Mutating a minibinder against a Niabella sigma factor domain protein

The target is the RNA polymerase sigma factor 70 region 4 type 2 domain-containing protein from Niabella.

Target sequence: MYKRLEISWTGIAIGDKDAYSNAYRKLYERFYNYGVKLVQDSGLVEDVIQEVLMMLWTNREGLPSIKNPDGYYYVLFRRALSKRAEALAKTRSLDTAGFDPEFPADVFMIRRETDTAVREKLITAINTLSPRQREALFLRFYEGFSYEETAAILGISVKATYKLMARSLLTLRDKVSVPLVYIFFLLKENFC

Starting binder, the first baseline: SRLEEMVALMNKIEELAEKFVELPDDGTEEDEEKFESTWNEYHRVEDEFNSKFSYQDLVDYLNQ

The predicted pose of the binder on its target:
């Protein structure tokens, strides 16, 4: 599924409230979808979204100096969400449920046109990956971020991101028992 | 043949991906150069495959 945002960053930068309102709706939907995969507290996710979108408006005049605003605001969102989730976990020392990034396998929706047996094997294989591996797959294939953008959002080096991705894809290849390039096509063409 | 070309590119992609996982995380400038050259080659081969072959070509191969 193609996920490119159609946002007038230029319009926001000059204070166009209609451009901001449009961006607010699109970014809210995308951040919510991503954020609820990371934490199981939708209220926390919504609070962080509102914080990040307020920063977008407040700091809008700096937008022209940002090379890749889409990726930049995903980094800000991911960082802010992690910080809030970590802080909440500390105040709930007897409750571990609300902090650990999870990225459950069942959020990877595969188009029904894919062979049912292959689809089932792929979902099962994704479940064997670490949460970090699943998040990398989501950012790279569902959101369509580059390796550099994915690395920045994850907070690790590009080299580490590439190795994380290669290990993930090779694991999927082995579990599904198909060629590696078929895994690429399944993920690229069939994520919804 | 076109089939032989497709299989050759598929095998090369897998070889390079496996090579990436085996490269050391820490290392000399030679290790970093090897990582970068392997990375560049992987993307070159992947781009070539994607420009020449489709999802349906893979499905047809797997059903032979």
């Amino acid at each position: 599924m193609y996920k490119r945002l159609e946002i007038s960053w230029t319009g926001i930068a000059i204070g166009d409230k209609d451009a901001y309102s449009n961006a607010y709706r699109k970014l809210y939907e995308r951040f919510y979808n991503y954020g609820v995969k990371l934490v199981q507290d939708s209220g926390l996710v919504e609070d962080v979204i509102q914080e990040v979108l307020m920063m977008l408006w407040t700091n809008r005049e700096g937008l022209p100096s940002i090379k890749n605003p889409d990726g930049y605001y995903y980094v800000l969102f991911r960082r802010a969400l992690s910080k809030r989730a970590e802080a909440l976990a500390k105040t709930r020392s007897l409750d571990t449920a609300g902090f650990d990034p999870e990225f459950p396998a069942d959020v990877f929706m595969i188009r029904r046109e894919t062979d049912t047996a292959v689809r089932e094997k792929l979902i099962t294989a994704i479940n064997t990956l670490s949460p970090r591996q699943r998040e990398a797959l989501f950012l790279r294939f569902y959101e369509g971020f580059s390796y550099e953008e994915t690395a920045a959002i994850l907070g690790i080096s590009v080299k580490a991101t590439y190795k994380l991705m290669a290990r993930s894809l090779l694991t999927l290849r082995d579990k599904v028992s198909v060629p590696l390039v078929y895994i690429f096509f399944l993920l690229k063409e069939n994520f919804c | 043949s076109r089939l032989e070309e497709m299989v050759a590119l598929m095998n090369k992609i897998e070889e390079l991906a496996e090579k990436f996982v085996e490269l050391p995380d820490d290392g000399t400038e030679e290790d970093e150069e090897k990582f970068e050259s392997t990375w560049n080659e992987y993307h070159r081969v992947e781009d070539e495959f994607n420009s020449k072959f489709s999802y349906q070509d893979l499905v047809d191969y797997l059903n032979q």

All structures and binding outcomes here are computed predictions, not measurements.

Q: Does the binder mutation D25T reduce predicted affinity for the target?

A: No, it leaves it about as is, and the baseline stays. In the binder's loop, D25 forms a salt bridge with target K163 and a backbone hydrogen bond to target K159. Threonine instead rests against both lysines, and binder P24 also loses its bond to K159. The new packing may offset the lost polar contacts.

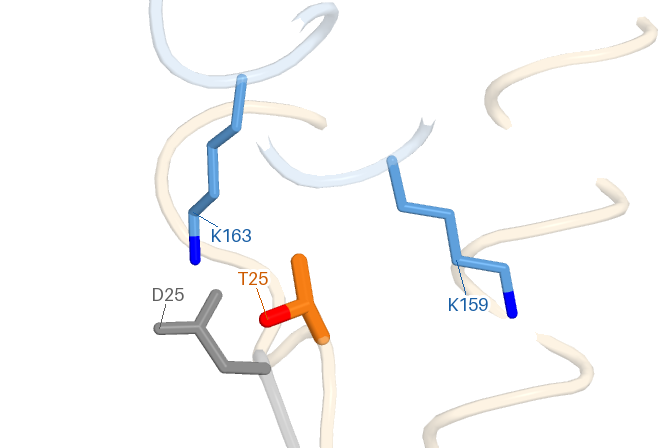
D25T, with the old side chain in gray, the new one in orange, and target K159 and K163 in blue. The close-ups each come from a single predicted structure, whose polar contacts are dashed; only those that persist from model to model count as bonds in the text.

Q: Claim: the F20R, Y55W candidate is a better predicted binder than the baseline. Agree or disagree?

A: Disagree; it is predicted to bind far worse and is dropped. In binder helix 1, F20 lies against target Y162, whereas arginine meets target A166. In helix 3, W55 keeps the tyrosine's contacts with target Y182 and F185 and adds L186 and E189. Losing the aromatic pairing with Y162 is a plausible cause, though neither mutation is tested alone.

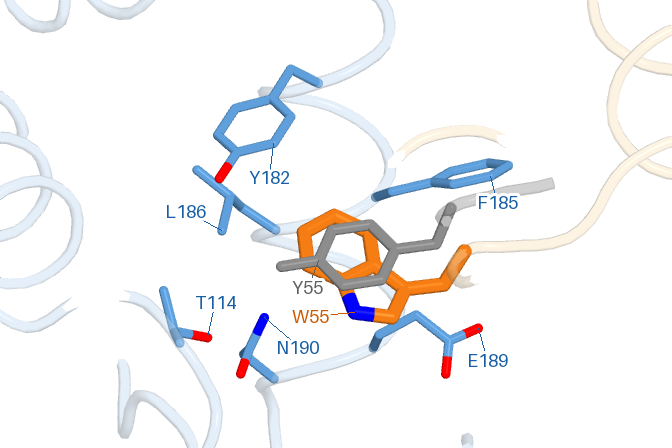
Y55W beside target Y182, F185, L186 and E189.

Q: Do V21Q and L58Q together strengthen or weaken the modelled complex?

A: They weaken it, so neither is kept. Binder V21, in helix 1, touches target R167; glutamine also reaches A166 and hydrogen bonds to the K163 backbone. In helix 3, Q58 retains leucine's contacts with target V181, Y182 and F185 and bonds to the Y182 backbone. Burying a polar amide in that hydrophobic patch may cost more than the new bonds return.

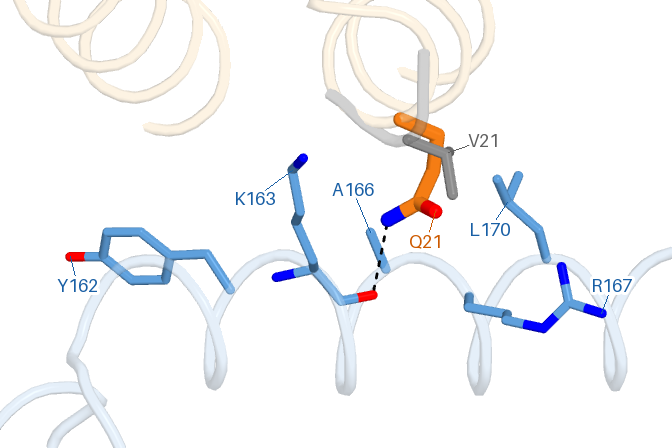
V21Q with target K163, A166 and R167.

Q: What happens to predicted affinity when E14K, Y42W and L62F are introduced into the binder?

A: It falls sharply, and the baseline stands. In helix 1, E14 forms a salt bridge with target R173 and a hydrogen bond to the backbone of target L180. Lysine loses both and brings a positive charge close to the arginine. In helix 2, W42 only grazes target Y147, where tyrosine had no steady contact, while F62 in helix 3 meets target P179 and Y182 as leucine did. Charge repulsion seems the likeliest cause, but it is not isolated.

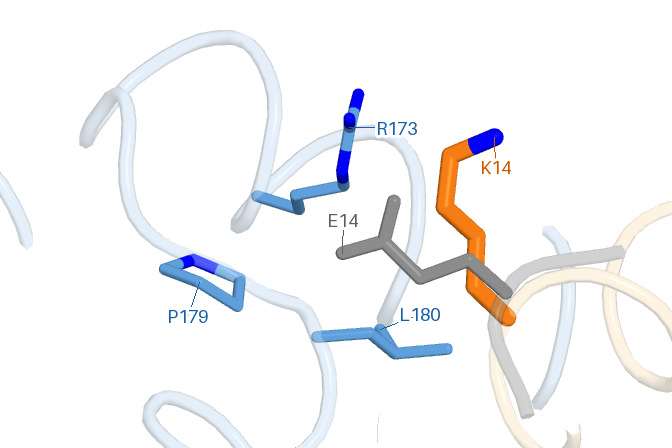
E14K near target R173, P179 and L180.

Q: Do E14W and V21N reduce the binder's predicted affinity?

A: Yes, greatly, and both are discarded. Neither new residue can be placed reliably against the target, so their contacts offer no explanation. On chemical grounds, tryptophan cannot replace the salt bridge from binder E14 to target R173.

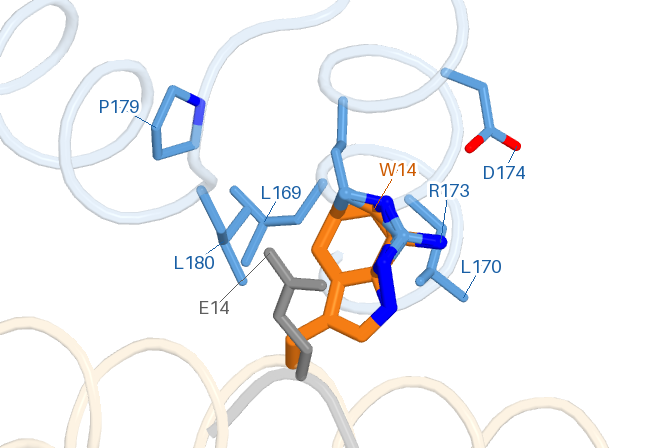
E14W with target L170, R173 and L180.

Q: Claim: the A17Q candidate is expected to bind better than the baseline. Agree or disagree?

A: Agree, it is predicted to bind better and becomes the baseline. In binder helix 1, A17 hardly reaches target A166, L170 and L180. The longer glutamine settles against A166 and L180, probably filling space that alanine leaves open. The gain comes even though binder D25 loses its backbone bond to target K159.

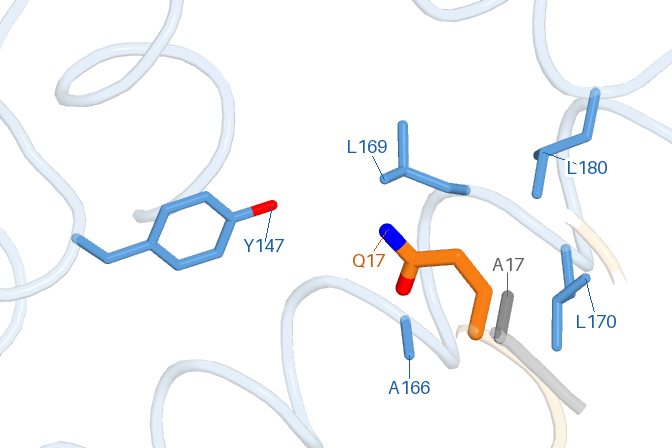
A17Q among target A166, L170 and L180.

Q: Does F20W strengthen or weaken the modelled complex?

A: It weakens it greatly, so binder F20 stays. Tryptophan still lies against target Y162 and adds A166, so the contacts alone do not explain the loss. The larger ring may fit this site poorly.

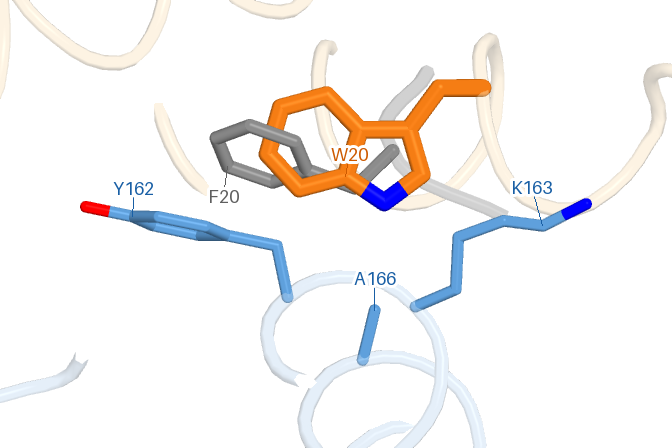
F20W beside target Y162, K163 and A166.

Q: What happens to computed affinity when the binder takes F20Q, F49V and L58I?

A: It falls steeply, and the candidate is set aside. Binder Q20 merely brushes target Y162, K163 and A166. In helix 2, F49V trades target V181 for F185, while I58 keeps all of leucine's partners. The loss of the ring against Y162 is a reasonable suspect, though the other mutations may contribute.

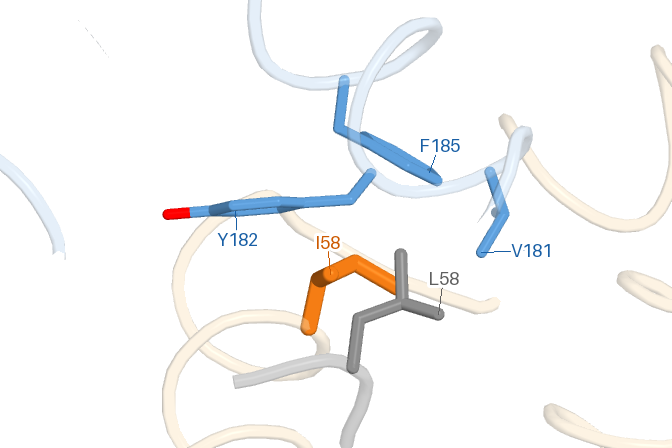
L58I with target V181, Y182 and F185.

Q: Do F20M, L23V and F49S reduce predicted affinity for the target?

A: Yes, by a wide margin, and none is carried forward. Binder M20 still touches target Y162, and V23 in the loop preserves the backbone hydrogen bond to target K163. Binder S49 loses phenylalanine's contact with target V181. That loss, a flexible chain replacing the flat ring at position 20, or both could be responsible.

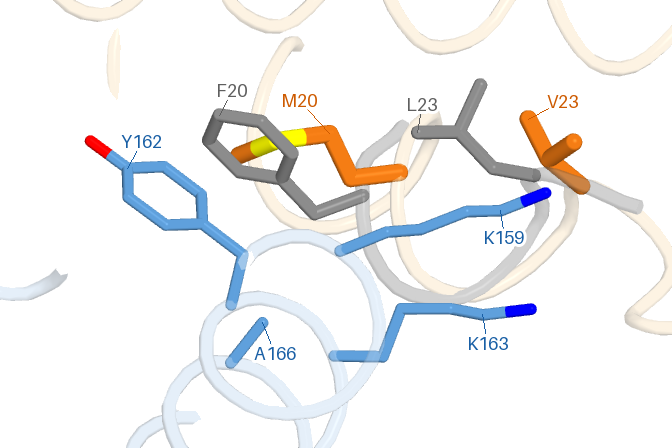
F20M and L23V near target K159, Y162 and K163.

Q: Claim: the V21E candidate is a better predicted binder than the baseline. Agree or disagree?

A: Disagree; it is about equal, and the baseline is unchanged. Binder V21 now rests on target A166 and R167, while glutamate lies along R167 and L170. Despite the opposite charges, no salt bridge with R167 appears, so this may simply exchange comparable contacts.

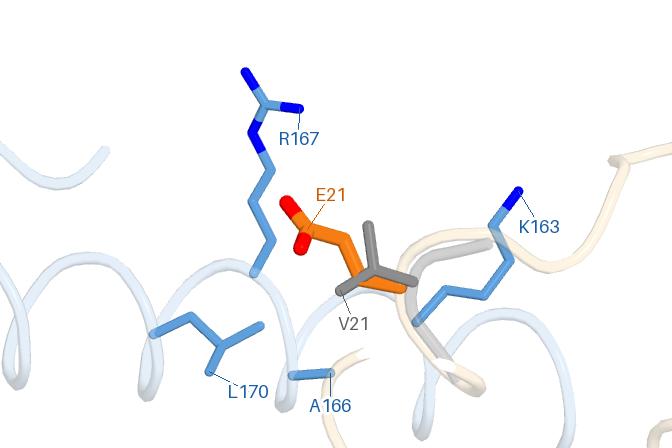
V21E with target A166, R167 and L170.

Q: Does F20D strengthen or weaken the predicted complex?

A: It weakens it severely and is rejected. Binder D20 gives up target Y162 and scarcely reaches K163, and binder H43 loses a hydrogen bond to Y162. A new salt bridge from binder D25 to target R167 does not make up the difference. Taken with the other substitutions here, this suggests that the site suits phenylalanine's size and shape as well as its hydrophobicity.

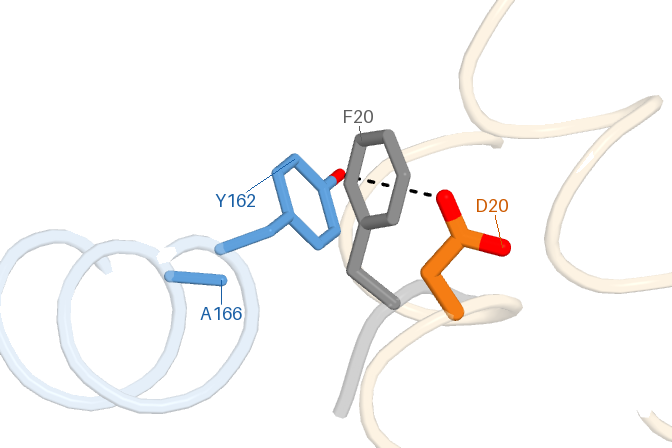
F20D beside target Y162 and A166.

Q: What happens to predicted affinity when V21A and L58V are introduced?

A: It rises, and both join A17Q in the baseline. Binder A21 keeps valine's contacts with target A166 and R167 and adds a backbone hydrogen bond to R167. Binder V58 remains hydrophobic, though of leucine's partners it retains only target F185 in this model. Smaller side chains may let the helices seat more closely, but neither mutation can be credited alone.

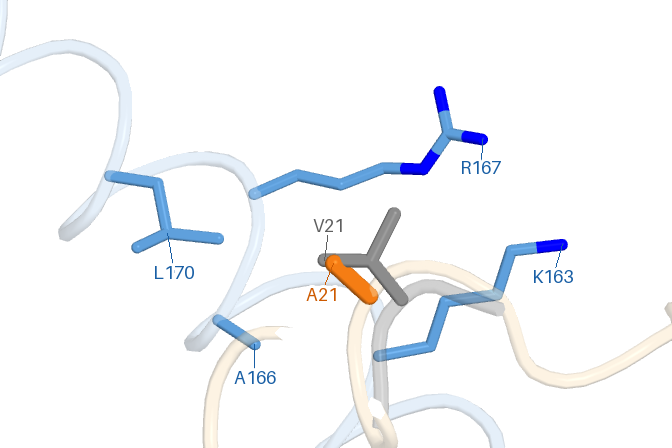
V21A with target K163, A166 and R167.

Q: Do E14D, W39K and N50F reduce the binder's computed affinity?

A: No, they raise it, and this candidate becomes the baseline. Binder D14 preserves the salt bridge with target R173 and the contact with L180. In helix 2, K39 loses tryptophan's hydrogen bond to target Y162 but still lies against that ring and gains a salt bridge with target E148. In the same helix, F50 reaches target F184 and F185, where asparagine had no stable contact. Both charge pairing and aromatic packing could help, in unknown shares.

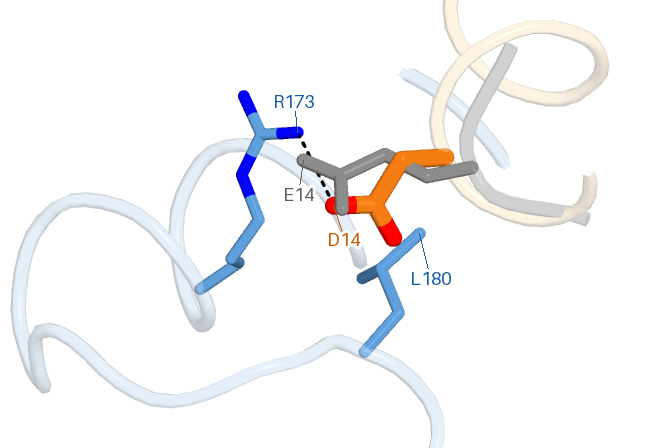
E14D next to target R173 and L180.

Q: Claim: the H43T candidate is expected to bind better than the baseline. Agree or disagree?

A: Disagree; the prediction is about equal, so H43 stays. In binder helix 2, histidine touches target Y147 and hydrogen bonds to Y162. Threonine makes no lasting contact, and the bridge from binder K39 to target E148 also disappears. These interactions seem to contribute little.

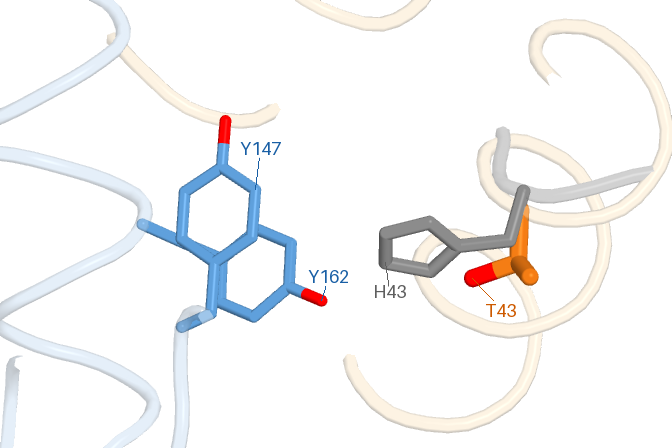
H43T with target Y147 and Y162.

Q: Do A21Q and F50A strengthen or weaken the modelled complex?

A: They do neither to any clear degree, and the baseline holds. Binder Q21 lies along target R167 and L170, replacing alanine's contact with A166 and backbone bond to R167. Binder A50 loses target F184 and F185, and binder K39 again loses its salt bridge. Meanwhile, binder I13 gains target V181, and binder D14 bonds to the backbone of target L180. Gains and losses may cancel, or F50 may matter less than its contacts suggest.

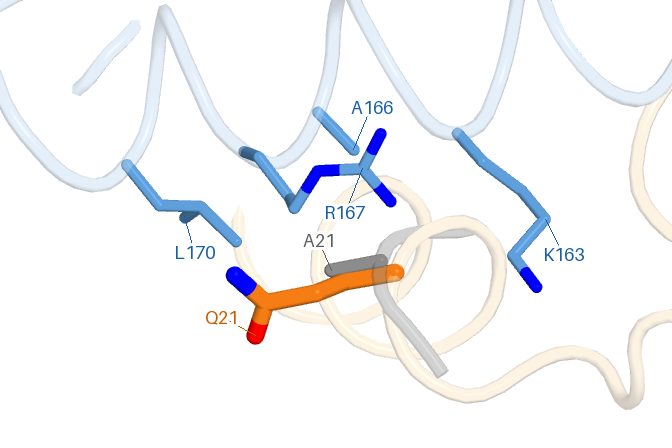
A21Q near target A166, R167 and L170.

The best candidate overall carries E14D, A17Q, V21A, W39K, N50F and L58V. It is predicted to bind far better than the starting binder, with a confidently modelled interface.

Its sequence: SRLEEMVALMNKIDELQEKFAELPDDGTEEDEEKFESTKNEYHRVEDEFFSKFSYQDVVDYLNQ

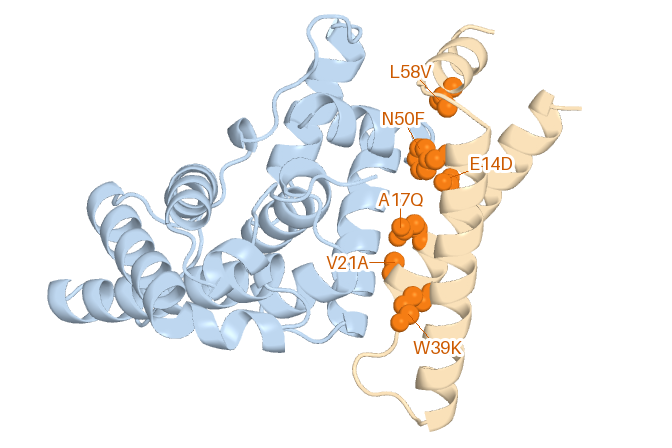
The whole final complex, with the target in pale blue, the binder in pale orange, and side chains that differ from the start as orange spheres.

Against this target, the predictions most clearly favor phenylalanine at binder position 20, against target Y162, and glutamine over alanine at 17, against target A166 and L180. Combined mutations also point to an acidic residue at 14, facing target R173, and to hydrophobic residues at 49 and 58, on the target patch of V181, Y182 and F185. Alanine at 21 with valine at 58 is favored as a pair, although position 21 can accept longer side chains. Binder D25, K39, H43 and F50 make contacts that appear more dispensable.

The predictions disfavor replacing binder F20, even with a larger aromatic ring. With less certainty, because these mutations come in groups, they also disfavor lysine or tryptophan at 14 and polar residues at 49 or 58. Overall, they favor side chains that match the target's shape and charge over those that merely touch more of it.